Mutational analysis of a nanobody designed against human cadherin-19

Target, a cadherin domain of cadherin-19: GWVWNQFFVPEEMNTTSHHIGQLRSDLDNGNNSFQYKLLGAGAGSTFIIDERTGDIYAIQKLDREERSLYILRAQVIDIATGRAVEPESEFVIKVSDINDNEPKF

Starting nanobody: QVQLVESGGGLVQAGDSLRVSCAGSGFTISDYLLGWFRQAPGKEREFVASIFGPNVTNYADSVRGRFTISRDNAESMMYLQMNSLKPEDTAVYYCAASSDLKANIYDEEGYEYWGQGTQVTVSS

Here is the predicted structure of the unmutated complex.
């Protein structure tokens, strides 16, 4: 089955990319047999998934006043068979105020 | 000033391999979204592959498994290794770069800077 946590991304971050988290199937043994796909508004433009690992990155600055929430869909495909490994699943990325998600050290 | 120059195109036979290269200058390539596009005669320019950040890669369905994008940050080079080439891969191949993506990574409109292209011809 799918393994993920809630995803948050600070607005106005950034640098070249910001790691948000990872979507993955618990059937994935890390042998690069699976392809992860991201669909929905913001997929491929605001958020990019590493198709081998399921790691998701924000690649644009985000403006919470413009859009505070992205609803996306996740797919994972067996490369050899072309078949879905998991049911397609919906998930949410929330855009937070700049200081709300800053880690405390 | 950002400049991109492709090289390594040529004539090969179906089933062969070829590597095209893109030399970048005027920027730090690891800070940019980089991509390869191709254009066959009479067709629109189409996405082939992209690379950014910690080597996050994406591929068009038609080339996945046959083509590999990579980069060498120290040499300011991006590469496209093309294996198992088909006549349908015949096109001018362009490298592209952007620091501020205006559209999605699959659209040519998303990229700010472009090379002049290198011709790849695959004969049967």
């Amino acid at each position: 089955g799918w393994v993920w946590n809630q995803f948050f991304v600070p607005e106005e971050m950034n640098t070249t990319s910001h790691h948000i988290g990872q979507l993955r199937s618990d059937l994935d043994n890390g042998n690069n047999s699976f392809q992860y796909k991201l669909l929905g508004a913001g997929a491929g433009s605001t958020f990019i998934i590493d198709e081998r690992t399921g790691d998701i990155y924000a690649i644009q600055k985000l403006d919470r006043e413009e859009r505070s929430l992205y609803i996306l869909r996740a797919q994972v495909i067996d490369i050899a068979t072309g078949r879905a490994v998991e049911p397609e699943s919906e998930f949410v990325i929330k855009v937070s105020d700049i200081n709300d998600n800053e880690p405390k050290f | 000033q950002v400049q991109l120059v492709e090289s390594g195109g040529g004539l090969v036979q179906a089933g062969d391999s070829l590597r095209v290269s893109c030399a970048g200058s005027g920027f730090t390539i690891s800070d940019y979204l980089l991509g390869w596009f191709r254009q066959a005669p009479g067709k629109e320019r189409e996405f082939v592959a992209s690379i950014f950040g910690p080597n996050v890669t994406n591929y068009a369905d038609s080339v996945r498994g046959r083509f590999t994008i990579s980069r060498d940050n120290a040499e300011s080079m991006m590469y496209l290794q093309m294996n198992s080439l088909k006549p349908e891969d015949t096109a001018v191949y362009y490298c592209a770069a952007s620091s501020d993506l205006k559209a999605n990574i699959y659209d040519e409109e998303g990229y700010e800077y472009w090379g002049q292209g290198t011709q790849v011809t695959v004969s049967s």

Each chain is numbered sequentially, without an antibody numbering scheme. All structures and binding effects described here are computed, and none has been measured.

The nanobody's CDR2 lies against the target's strands, with F52, P54 and V56 gathered around target Y57 and N58 hydrogen-bonded to the backbone of target I49. CDR3 meets the target's loops at G44, S45 and Q60, while framework R64 forms a salt bridge with target E51. Each mutant is built from the best design so far, called the baseline, and compared with it.

The first mutant is D100P, at a CDR3 aspartate with no lasting target contact. The substitution is predicted to enhance affinity, and becomes the baseline. The proline only grazes target Q60, but nanobody Y59 gains a backbone hydrogen bond to target E51. Proline restricts the backbone, so it may help by holding CDR3 in a useful shape.

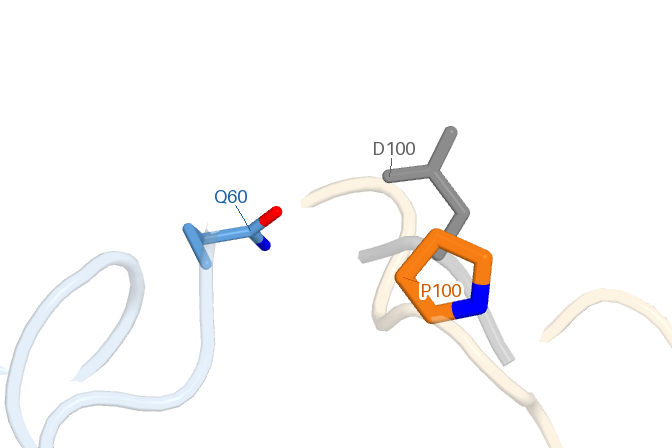
D100P near target Q60, with the old side chain in gray, the new one in orange and target residues in blue. Each close-up shows one of several predicted models, with close polar atoms joined by dashes; only those that persist from model to model count as bonds in the text.

Y59F alters that CDR2 tyrosine, and Y106E replaces a CDR3 residue that brushes target G44. In this variant, predicted recognition is poorer. F59 loses the bond to target E51, and E106 makes no stable contact. Phenylalanine has the same backbone as tyrosine, so the lost bond suggests a small shift in position, which either mutation could cause.

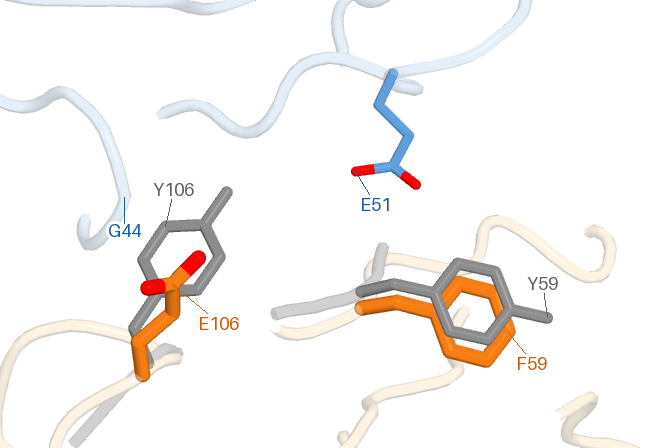
Y59F and Y106E with target G44 and E51.

Next come V56I, T57K and I105S. V56 rests on target D50 and Y57, T57 skims target D50 to R52, and I105 contacts target G44 and I48, pairing backbones with G44. Against the baseline, the mutations lower predicted affinity sharply. No reliable binding pose emerges. Putting a small polar serine against nonpolar I48 is one possible cause.

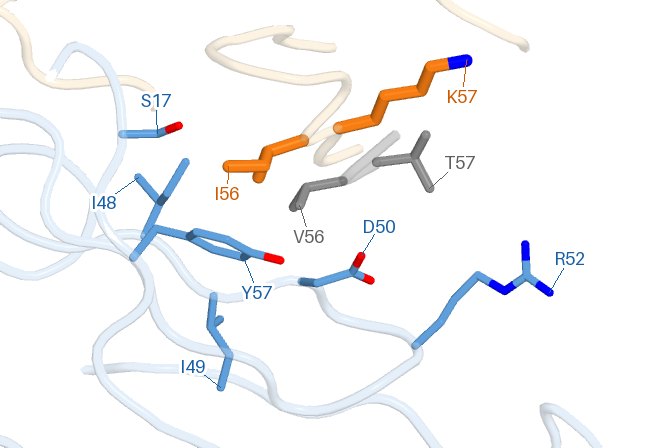
V56I and T57K with target I48, D50, R52 and Y57.

Another mutant combines V56I and I105V at those same contacts with G53P, where glycine lies lightly against target S17. The substitutions reduce predicted affinity. P53 reaches target T16 and S17, and I56 adds target I48. However, nanobody F52 and P54 leave target Y57, and L101 loses its bond to target Q60. The new contacts appear not to repay these losses.

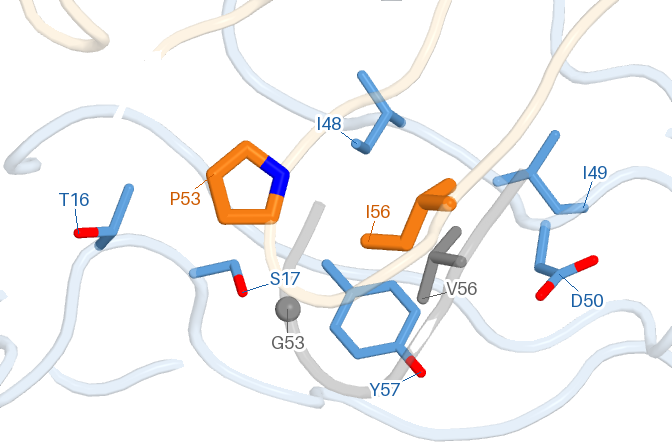
V56I and G53P with target T16, S17, I48 and Y57.

I29L in CDR1 and D107S in CDR3 change residues that do not engage the target. Predicted recognition is intact, and the baseline is retained. Neither replacement makes a contact, which probably explains the tolerance.

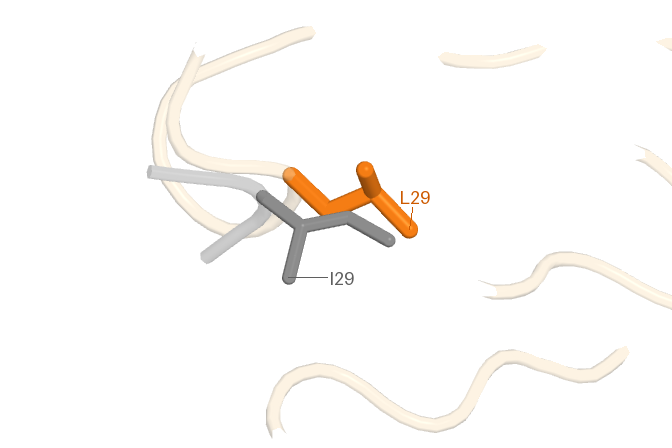
I29L, with no target residue near enough to be drawn.

Y59S shrinks the residue whose backbone bonds to target E51, while I105Y enlarges the one against target G44 and I48. Together they raise predicted affinity, and both are carried forward. Y105 preserves the old contacts. S59 bonds to target Q35 and E51 through its backbone and to E51 through its hydroxyl. Nanobody T57 also bonds to E51, though R64 loses its salt bridge. A smaller residue 59 may let CDR2 settle closer, but the mutations are not tested separately.

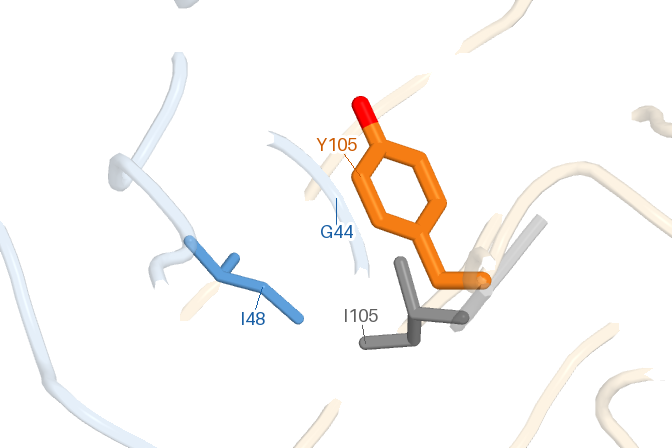
I105Y with target G44 and I48.

N58K and S59R replace the residues that hydrogen-bond to target I49, Q35 and E51. These substitutions greatly reduce predicted affinity, and the complex can no longer be modelled with confidence. Positive charge might seem suited to the acidic target D50 and E51, but long side chains probably cannot reproduce the close bonds of asparagine and serine.

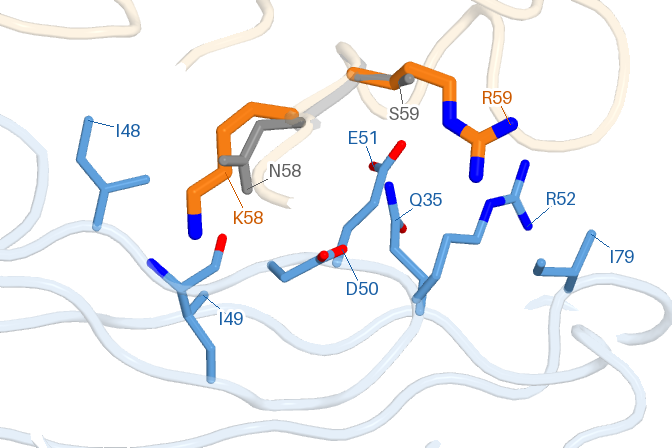
N58K and S59R laid onto the earlier design's pose, with target Q35, I49, D50 and E51.

F52Y adds a hydroxyl to the ring that sits on target I48, Y57 and I59. Predicted recognition is essentially unchanged, so phenylalanine stays. The tyrosine keeps target I48 and I59 but gives up Y57, and nanobody V56 reaches target I48. Either aromatic ring seems able to cover this nonpolar patch.

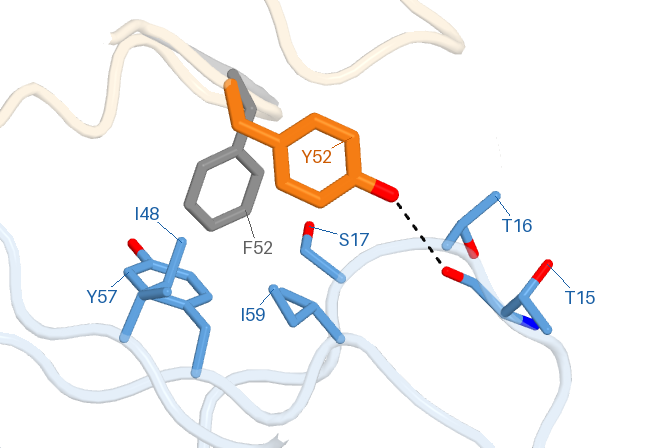
F52Y with target I48, Y57 and I59.

S98T changes a CDR3 residue without target contacts, and Y105I restores isoleucine against target G44 and I48. The pair raises predicted affinity and becomes the baseline. The contacts stay the same and do not explain the gain. Both new residues are beta-branched, which may steady the loop.

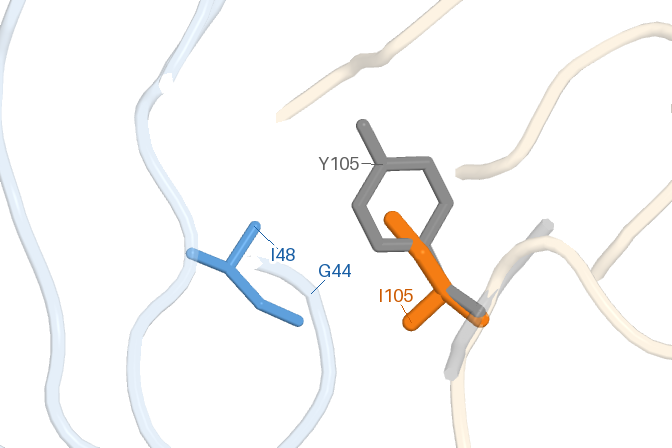
Y105I with target G44 and I48.

The next mutant carries V56P, L101R and N104R. V56 lies on target D50 and Y57, L101 contacts target S45 and I59 and bonds to Q60, and N104 bonds to the backbone of target A43. The substitutions are predicted to be neutral and are not kept. Both arginines touch the target only lightly, and nanobody P54 leaves target Y57. In apparent compensation, P56 adds target I48, and the backbones of nanobody P100 and A103 bond to target Q60.

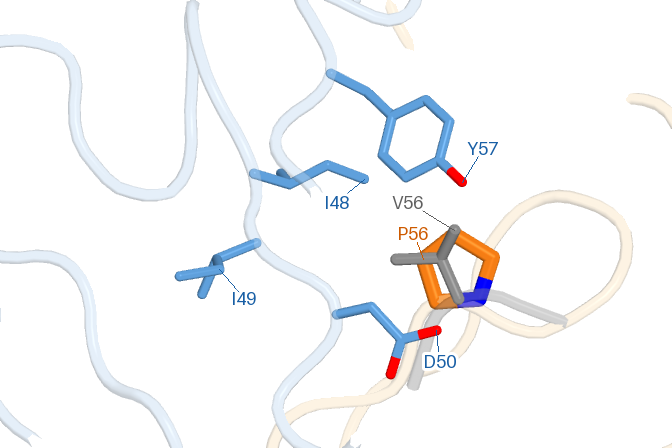
V56P with target I48, D50 and Y57.

V56P and N104R are then made with L101 left in place. In this variant, predicted recognition is poorer. P56 again reaches target I48 and P54 again leaves target Y57, but P100 does not gain its bond to target Q60. The comparison suggests that arginine at 101 offsets a cost in the preceding mutant, perhaps by letting CDR3 shift.

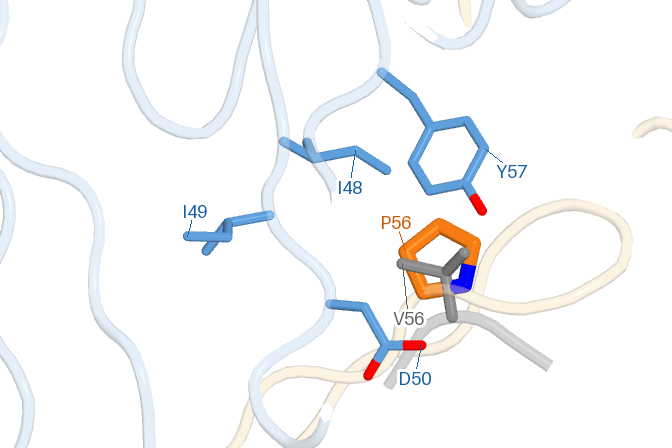
V56P beside target I48, I49, D50 and Y57.

N104R alone replaces the asparagine that meets target A43 and G44. It keeps predicted affinity at baseline and is not adopted. The bond to A43 disappears, while nanobody P100 and A103 bond to target Q60, apparently an even trade. The preceding loss therefore points to V56P, at least in that combination.

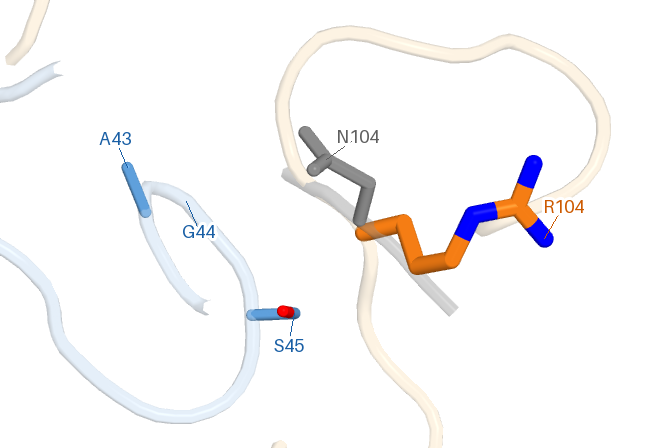
N104R with target A43, G44 and S45.

T57R and S59H change the residues bonded to target E51, and N104H again removes the asparagine beside target A43. The substitutions are neutral with respect to predicted affinity, and the baseline stands. R57 keeps its backbone pairing with E51 but lacks a side-chain bond, H59 maintains serine's bonds, and H104 leans on target S45. Position 59 can thus accommodate a larger residue, seemingly provided the bonding survives.

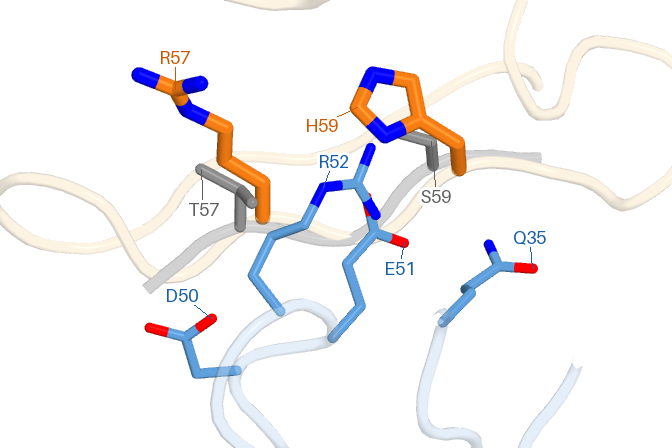
T57R and S59H with target Q35, D50, E51 and R52.

L101Y replaces the leucine contacting target S45, I59 and Q60, and I105L alters the branching against target G44 and I48. Predicted recognition is poorer. L105 keeps its contacts, whereas Y101 merely brushes Q60, and no neighbor takes over its bond. That uncompensated loss is a plausible cause, though leucine at 105 may also contribute.

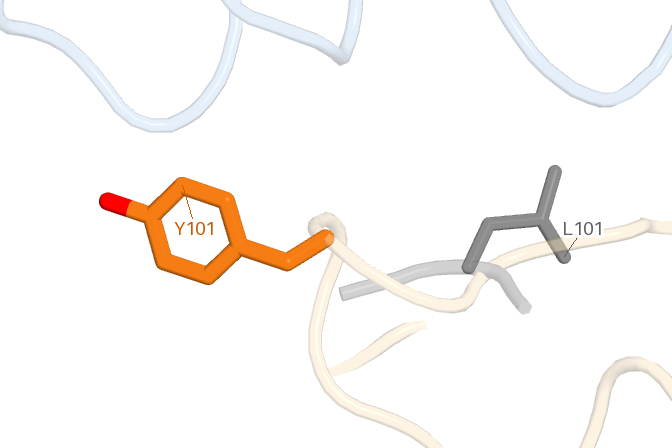
L101Y, with the old binder laid onto the new pose and no target residue close enough to show.

G53L, at a glycine with no stable contact, is combined with V56P, over target D50 and Y57, and L101E, beside target S45, I59 and Q60. The mutations raise predicted affinity, and all enter the baseline. The L53 backbone bonds to target S17, and P56 adds target I48, which nanobody I105 relinquishes. E101 makes little contact, but P100 settles on target I59 and joins A103 in bonding to target Q60. P54 stays on target Y57, unlike in the earlier V56P mutants, so the value of proline seems to depend on its surroundings.

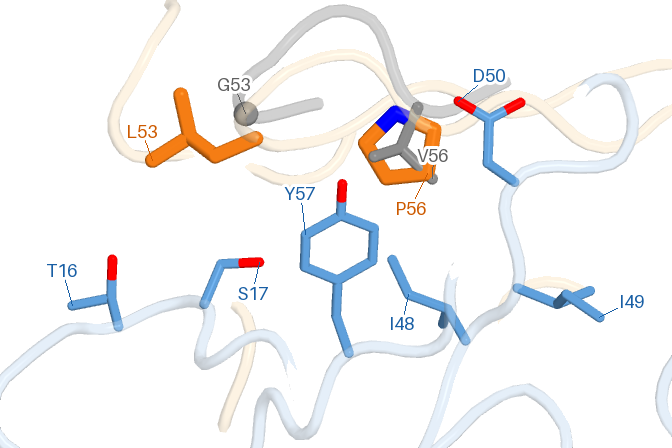
V56P and G53L with target S17, I48, D50 and Y57.

L33N and N55T change residues that graze target I59 and D50, respectively, and S59G removes the hydroxyl bonded to target E51. The substitutions reduce predicted affinity severely. G59 retains only the backbone bonds, nanobody F52 leaves target S17, and P100 loses target I59 and Q60. The damage spans both loops, and may reflect added flexibility at 59 or lost nonpolar support from L33.

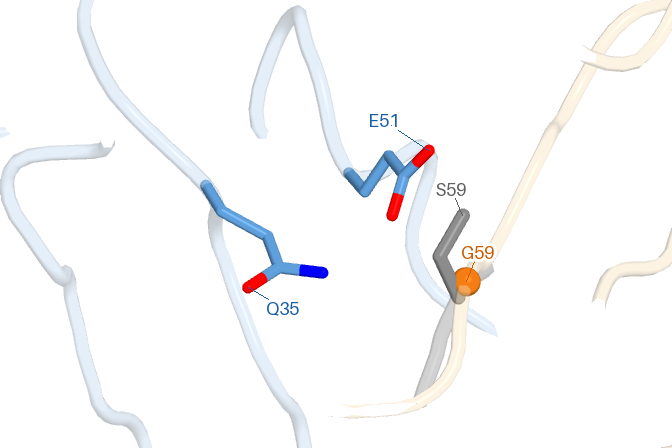
S59G with target Q35 and E51.

I105V shortens a residue that now contacts only target G44. Predicted recognition is intact, and isoleucine is retained. Valine makes the same contact and backbone bond, so the extra carbon appears dispensable here.

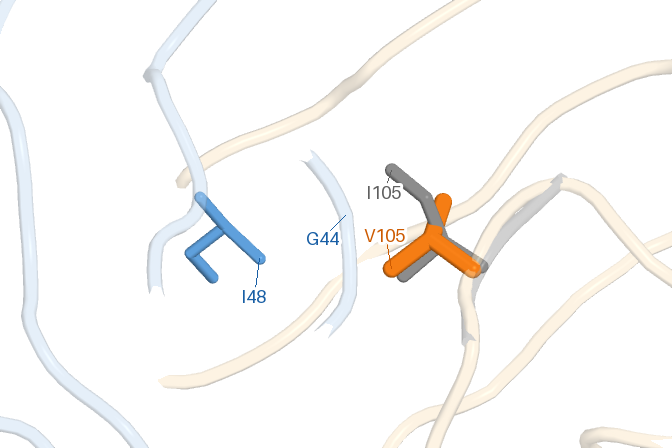
I105V beside target G44 and I48.

F52L, L53I and P56K alter the CDR2 residues that together cover target S17, I48, D50, Y57 and I59. Against the baseline, they lower predicted affinity drastically, leaving no dependable pose. Removing an aromatic ring and bringing a charge to a largely nonpolar patch could each be responsible.

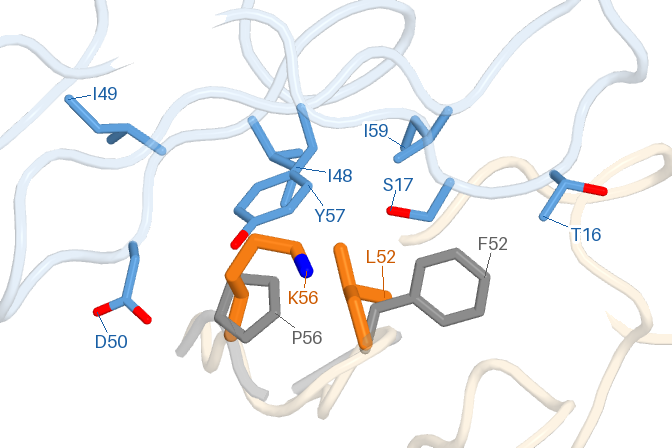
P56K and F52L with target S17, I48, D50, Y57 and I59.

The best design carries G53L, V56P, Y59S, S98T, D100P and L101E, and is predicted to bind far better than the starting nanobody, with a confidently modelled interface.

Final nanobody: QVQLVESGGGLVQAGDSLRVSCAGSGFTISDYLLGWFRQAPGKEREFVASIFLPNPTNSADSVRGRFTISRDNAESMMYLQMNSLKPEDTAVYYCAATSPEKANIYDEEGYEYWGQGTQVTVSS

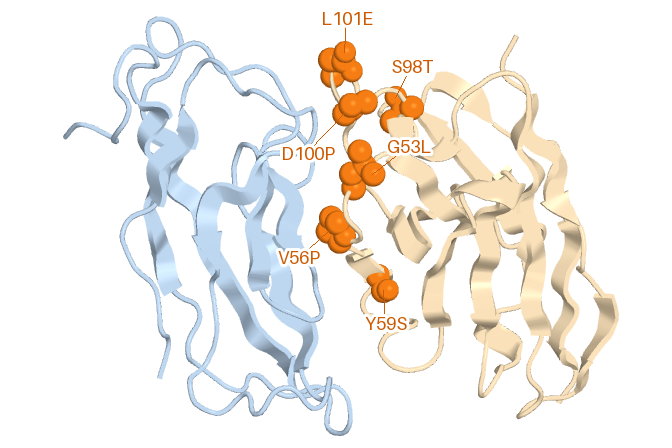
The final complex, with the target in pale blue, the nanobody in pale orange and side chains that differ from the start as orange spheres.

The predictions favor a binder that covers target I48, Y57 and I59 with an aromatic ring at 52 and compact nonpolar residues at 54 and 56. Beside this patch, they favor hydrogen bonds to target I49, E51 and Q35, supplied by T57, N58 and a serine or similar polar residue at 59. Framework D61 adds a salt bridge to target K37, and R64 lies along target Q35, I77 and I79, though neither position is varied. In CDR3, the favored features are proline at 100, backbone bonds to target Q60, and isoleucine or valine at 105 paired with target G44. Position 104 is more forgiving.

The combinations to avoid are those that put lysine at 56, 57 or 58, arginine or glycine at 59, leucine at 52 or serine at 105. Each appears in a mutant with a large predicted loss, but always alongside other mutations, so none is individually shown to be the cause.